Designing a minibinder against CutA

The target is the archaeal divalent-cation tolerance protein CutA.

Target sequence: MDKTIWLVQTTLPGNMIEPMIGDWSTDFVRDGLTKCVQRSKITSIYEWEKNIQNSEEWRLQMKVTNEKKDILIKLIKEKHPYDLPQIIYWKVETTSDYARWVEE

Starting binder sequence: DAERRARIAARIDALLADIARILAEDRYSDHVKRTVRWFQRFLVRNREGLLALATDDDADEFRRFLEEIARRKNIGR

Every structure and outcome here is a computed prediction, and none has been tested by experiment.

1. Would asparagine in place of the binder's His31, serine in place of Thr35 and tyrosine in place of Arg45 mature affinity? No, together they erode predicted affinity, and the starting design remains the incumbent. There, His31 hydrogen-bonds to the target's backbone at His80, Pro81 and Tyr82, Thr35 bonds to the backbone of His80, and Arg45 forms salt bridges with the target's Asp23 and Asp27. The candidate cannot be placed reliably on CutA. Shortening two side chains and removing a charge plausibly undoes these polar links, but no single mutation can be blamed.

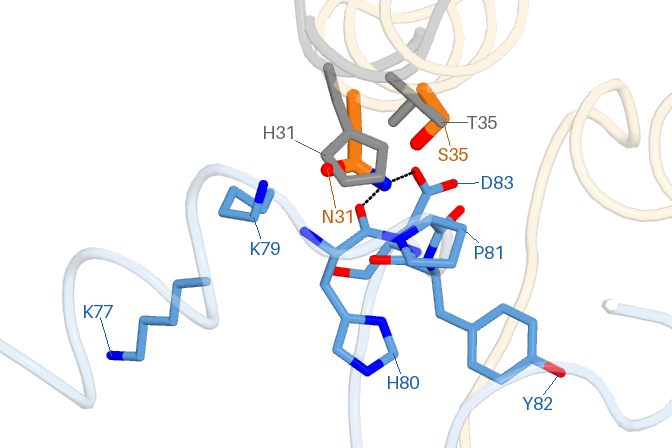
Asparagine in place of His31 and serine in place of Thr35 near the target's His80, Pro81, Tyr82 and Asp83, with old side chains gray, new ones orange and target residues blue. Each close-up shows one of several predicted models, with close polar atoms joined by dashes; the description keeps to bonds found in a majority of the models.

2. What happens to binding with threonine in place of Arg34? Predicted binding stays put, and the arginine is kept. From the binder's second helix, it hydrogen-bonds to the backbone of the target's Glu78, whereas the shorter threonine only grazes Glu78 and Lys79. That bond appears to be dispensable.

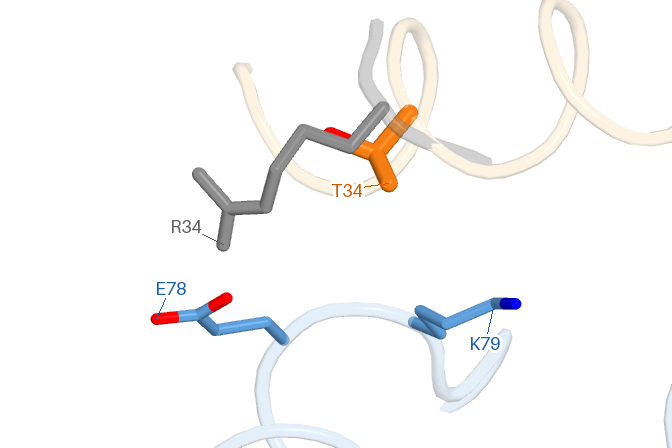
Threonine in place of Arg34, beside the target's Glu78 and Lys79.

3. Does valine in place of Trp38 compromise binding? No, modelled binding is intact, though without a gain the incumbent stays. This second-helix tryptophan rests against the target's Met16, Met20 and Trp24 and hydrogen-bonds to Asp23, while valine keeps only Met20 and Trp24. The binder also shifts: its His31 loses several contacts, and its Arg34 gains contact with the target's Pro81 and a salt bridge to Asp83, which may compensate.

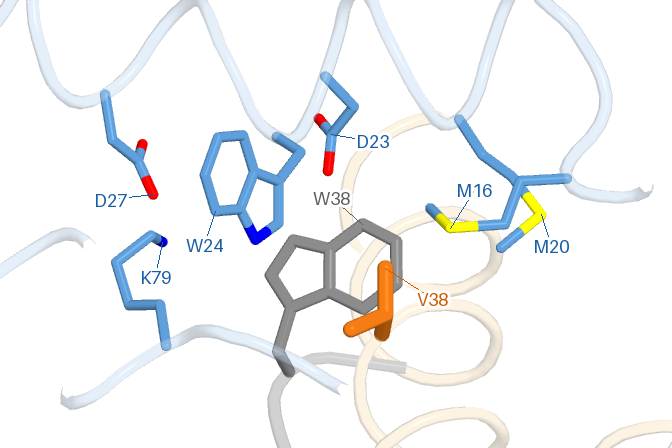
Valine in place of Trp38, with the target's Met16, Met20, Asp23 and Trp24.

4. Is the candidate with histidine in place of Phe65 a better binder than the incumbent? No, it is predicted to be poorer and is dropped. Phe65, on the third helix, lies against the target's Met16, Met20 and Pro81. With histidine, no dependable bound arrangement emerges. A smaller, more polar ring probably suits this greasy patch badly.

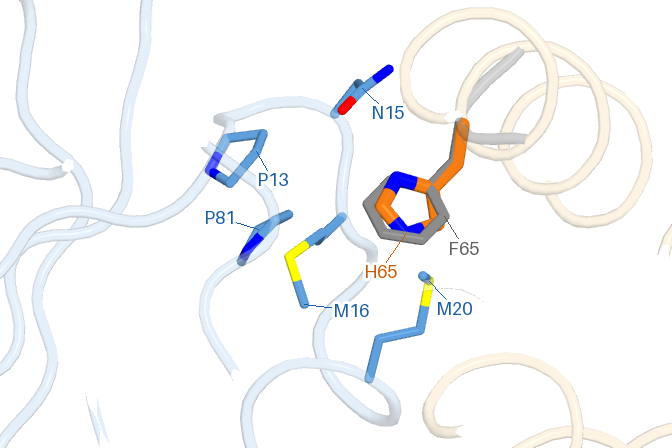
Histidine in place of Phe65, laid onto the incumbent's pose near the target's Met16, Met20 and Pro81.

5. Would serine in place of Arg64 count as an affinity-maturing mutation? Yes, predicted affinity improves, and this candidate becomes the incumbent. The third-helix arginine hardly meets the target's Asn15, while serine nestles against it and forms a hydrogen bond. Elsewhere, the binder's Glu68 gains a hydrogen bond to the target's Tyr82, its Arg45 no longer sits near the like-charged target Arg30, and its Asn46 loses a bond to Asp23. A compact side chain may simply fit better here.

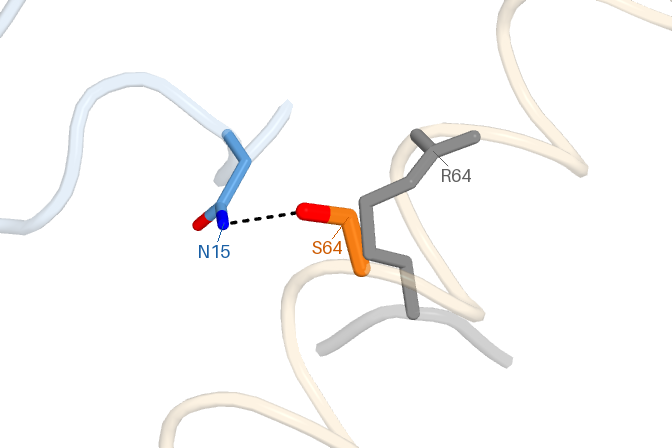
Serine in place of Arg64, beside the target's Asn15.

6. How does binding respond to alanine in place of Glu61, aspartate in place of Ser64 and valine in place of Ile69? It is predicted to hold steady, so none is adopted. All three loosen the third helix's contacts: position 61 with the target's Asn15 and Ile17, position 64 with Asn15, and position 69 with Pro81. The bond from the binder's Glu68 to the target's Tyr82 also goes. The contacts do not explain the even result, which cautions against crediting the previous gain to hydrogen bonds alone.

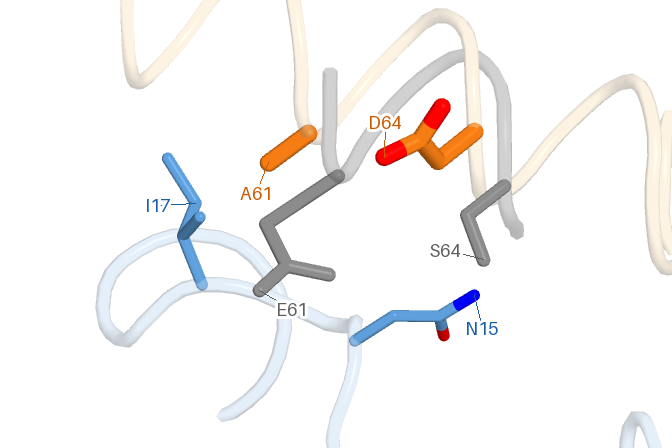
Alanine in place of Glu61 and aspartate in place of Ser64, near the target's Asn15 and Ile17.

7. Is binding compromised by methionine in place of Phe62? It isn't; predicted binding is much stronger, making this the new incumbent. Both side chains reach from the third helix to the target's Ile17 and Met20. The binder's Asn46 regains its bond to the target's Asp23 and its Ile75 meets Trp48, while its Ser64 and Glu68 give up some contact. Flexible methionine may mould to this hydrophobic surface better than a rigid ring, though the contacts alone do not account for so large a gain.

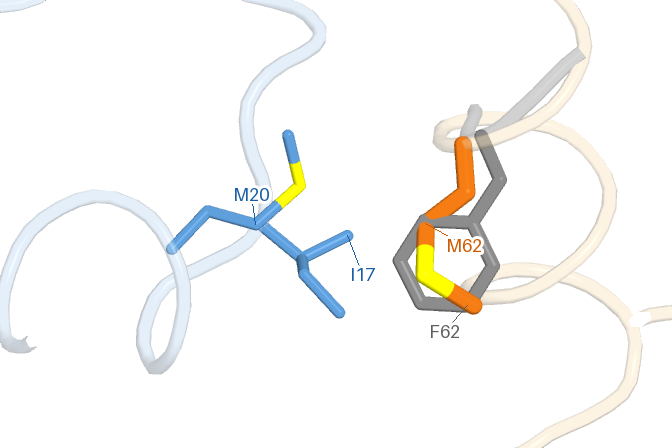
Methionine in place of Phe62, with the target's Ile17 and Met20.

8. Does phenylalanine in place of Trp38 make a better binder than the incumbent? No, it makes a far poorer one in the prediction, so tryptophan stays. Phenylalanine still touches the target's Met16, Met20, Asp23 and Trp24 but cannot hydrogen-bond to Asp23, and the binder's Met62 loses contact with Met20. Valine also lacks that bond yet is tolerated in candidate 3, so the cost may depend on the pose and the neighbouring binder residues.

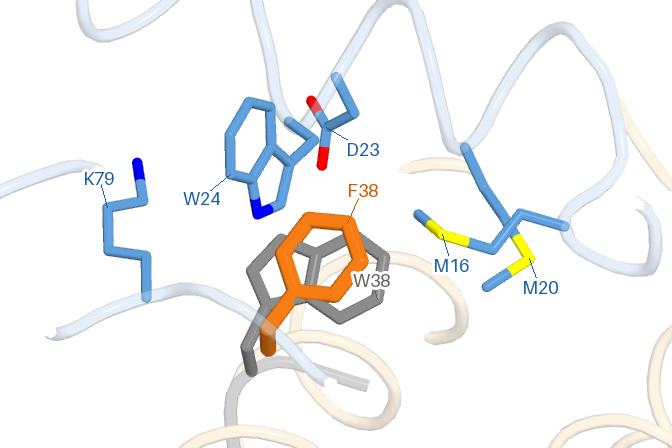
Phenylalanine in place of Trp38, among the target's Met16, Met20, Asp23 and Trp24.

9. Would lysine in place of Arg45 mature affinity? No, computed affinity stays flat, and arginine remains. Either residue forms a salt bridge from the second helix to the target's Asp23, suggesting that positive charge is what this spot needs. The binder's Asn46 loses its hydrogen bond to the same aspartate at no evident cost.

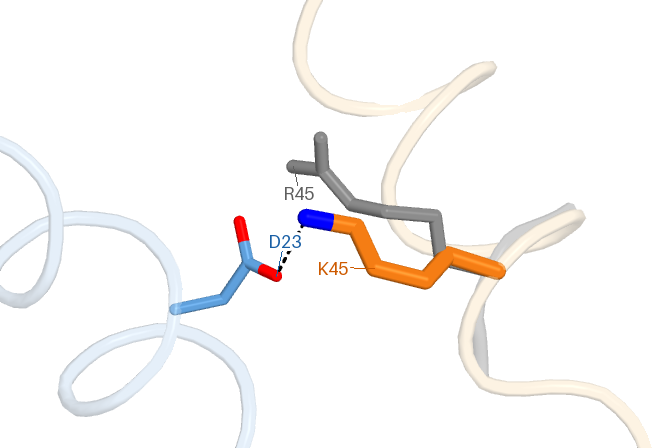
Lysine in place of Arg45, beside the target's Asp23.

10. What does lysine in place of Arg77 do to binding? Modelled binding stays where it is, as does the incumbent. The binder's last residue leans on the target's Tyr46 and makes a backbone hydrogen bond to Gln86. Lysine keeps both, adding contact with the target's Ser44 and Glu57 and a backbone bond to Glu57. Extra contacts at this end of the chain seem to buy little.

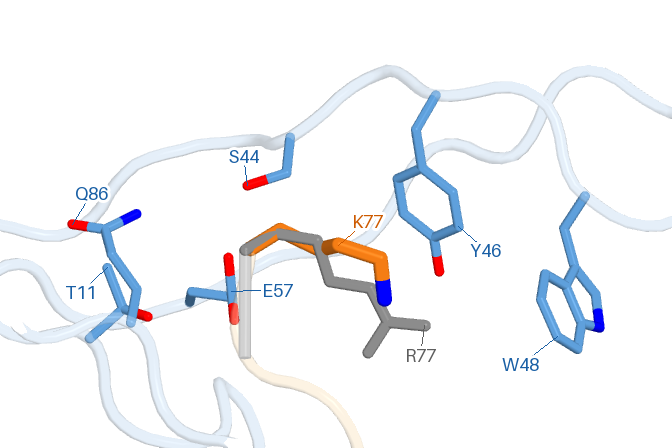
Lysine in place of Arg77, with the target's Ser44, Tyr46, Glu57 and Gln86.

11. Do proline in place of Phe65, methionine in place of Glu68 and tryptophan in place of Arg77 compromise binding? Yes, predicted binding is severely compromised, and the candidate is discarded. Phe65 spans the target's Pro13, Asn15, Met16, Met20 and Pro81, whereas proline reaches only Met20. Methionine trades a hydrogen bond to the target's Asn15 for contact with Pro13, and tryptophan adds contacts with the target's Trp48 and Glu57. Proline is the likeliest culprit, since it strips away packing and tends to disrupt helices, but it is not tested alone.

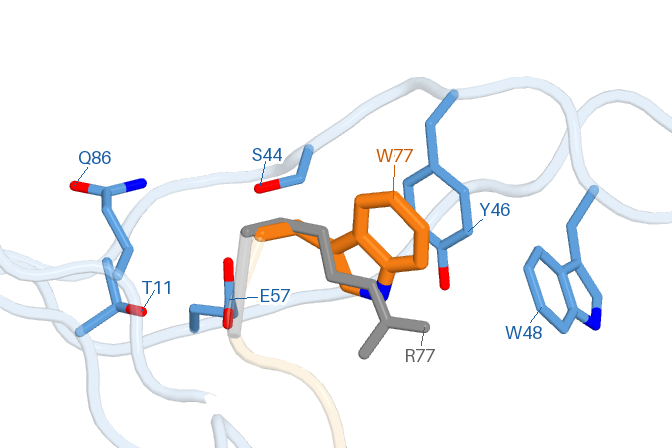
Tryptophan in place of Arg77, near the target's Tyr46, Trp48, Glu57 and Gln86.

12. Is the candidate with asparagine in place of Glu61, methionine in place of Glu68 and glycine in place of Arg72 better than the incumbent? Yes, it is predicted to be the better binder, and all three carry forward. Asparagine keeps contact with the target's Asn15 but lets go of Ile17. Methionine gives up the bond to Asn15 and settles against the target's Pro13 and Tyr82. Position 72, in the binder's closing loop, scarcely meets CutA either way, though the neighbouring Lys73 gains a backbone bond to the target's Asp83. Added hydrophobic packing or a more pliable loop could be responsible.

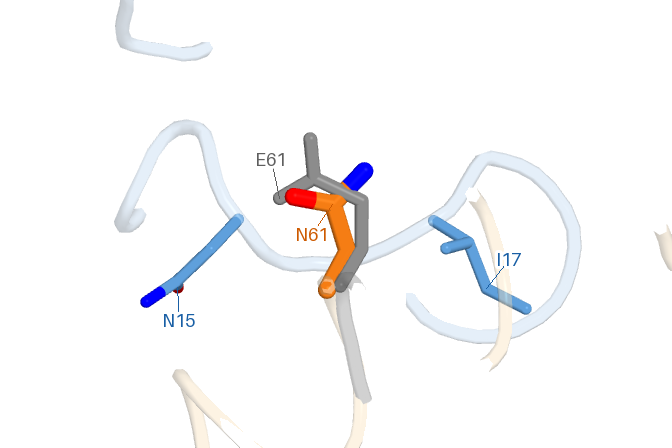
Asparagine in place of Glu61, beside the target's Asn15 and Ile17.

13. Would leucine in place of Phe42, glutamate in place of Asp58 and glutamate in place of Asn74 be affinity-maturing? No, they erode expected affinity and are rejected. On the second helix, leucine retains the target's Met20 and Asp23 but loses Pro19. Position 58 still touches the target's Ile17, and position 74 keeps its backbone bonds to Asp83 and Leu84. The lost ring, or a new negative charge near Asp83, might explain the decline.

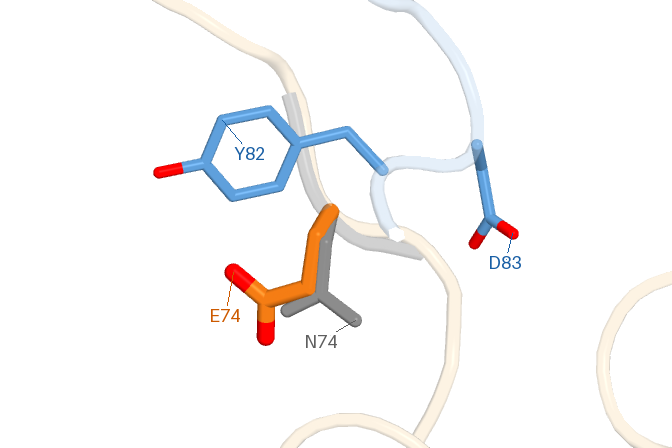
Glutamate in place of Asn74, with the target's Tyr82 and Asp83.

14. What happens to binding with histidine in place of Arg77? Predicted binding is about the same, and the incumbent stands. Histidine preserves the contact with the target's Tyr46 and the backbone bond to Gln86, and adds one to Glu57. Because these bonds use the main chain, the side chain's identity probably matters little.

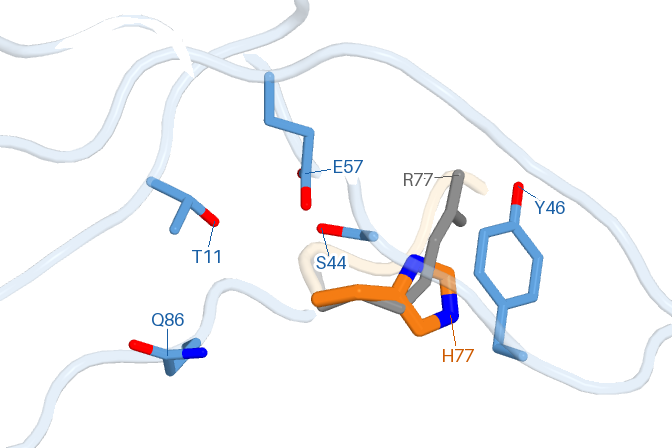
Histidine in place of Arg77, near the target's Tyr46, Glu57 and Gln86.

15. Does leucine in place of Asn61 weaken binding? No, computed binding is intact but no better, so asparagine is retained. Leucine touches the target's Ile17 as well as Asn15. A hydrophobic neighbour ought to suit Ile17, so the flat result suggests that this third-helix position contributes little.

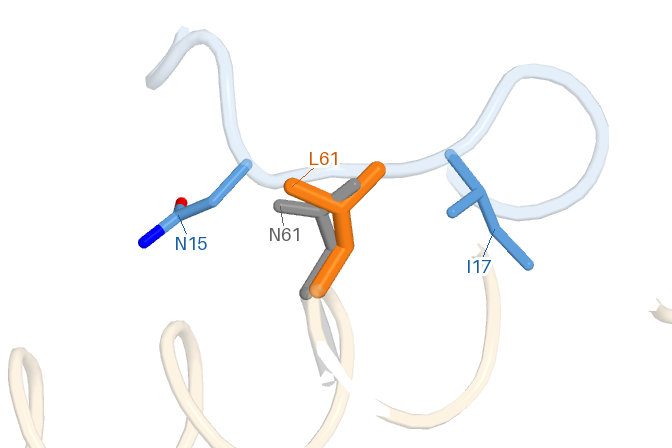
Leucine in place of Asn61, beside the target's Asn15 and Ile17.

16. Do asparagine in place of Thr35, tryptophan in place of Phe65 and proline in place of Ile75 give a better binder than the incumbent? No, the two are predicted to be on par, and the incumbent holds. Asparagine exchanges contact with the target's Pro81 for a bond to the His80 backbone. Tryptophan keeps the target's Asn15, Met16 and Met20 but loses Pro81. Proline touches the target's Trp48 instead of Leu84, and the binder's Asn74 loses its backbone bond to Leu84. Gains and losses may cancel, with a large aromatic ring still covering the methionines.

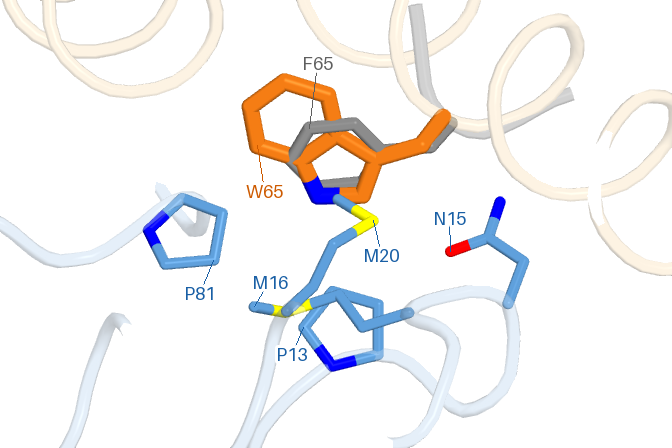
Tryptophan in place of Phe65, with the target's Asn15, Met16, Met20 and Pro81.

The best design overall is candidate 12, which is predicted to bind far better than the start and carries Asn61, Met62, Ser64, Met68 and Gly72.

Its sequence: DAERRARIAARIDALLADIARILAEDRYSDHVKRTVRWFQRFLVRNREGLLALATDDDADNMRSFLEMIARGKNIGR

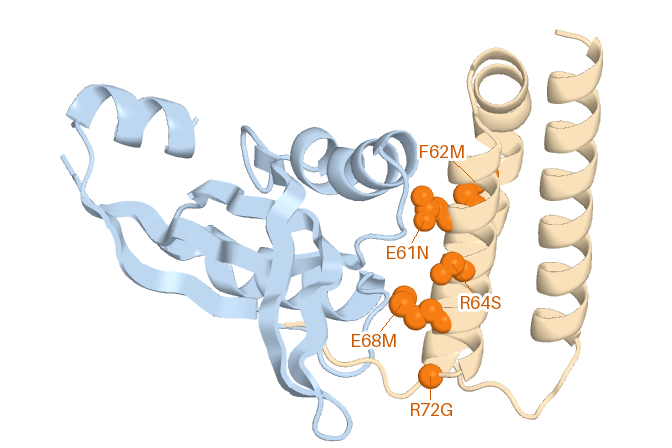
The final complex, with the target pale blue, the binder pale orange and side chains that differ from the start shown as orange spheres.

Against CutA, the predictions favor hydrophobic cover for the target's Met16, Ile17, Pro19, Met20 and Pro81. On the binder, that means methionine rather than phenylalanine at 62, a large aromatic at 65, tryptophan at 38 and probably phenylalanine at 42. Serine is preferred to arginine at 64, and methionine at 68 may help, though it is only tested alongside other mutations.

Around this core, the favored design keeps His31 bonded to the target's backbone from His80 to Tyr82, a positive residue at 45 facing the target's Asp23, and a closing loop paired with the backbone of the target's Asp83 and Leu84. Binder positions 34, 61 and 77 look tolerant. The predictions argue against phenylalanine at 38, histidine and probably proline at 65, and disturbing the polar contacts of positions 31, 35 and 45 all at once.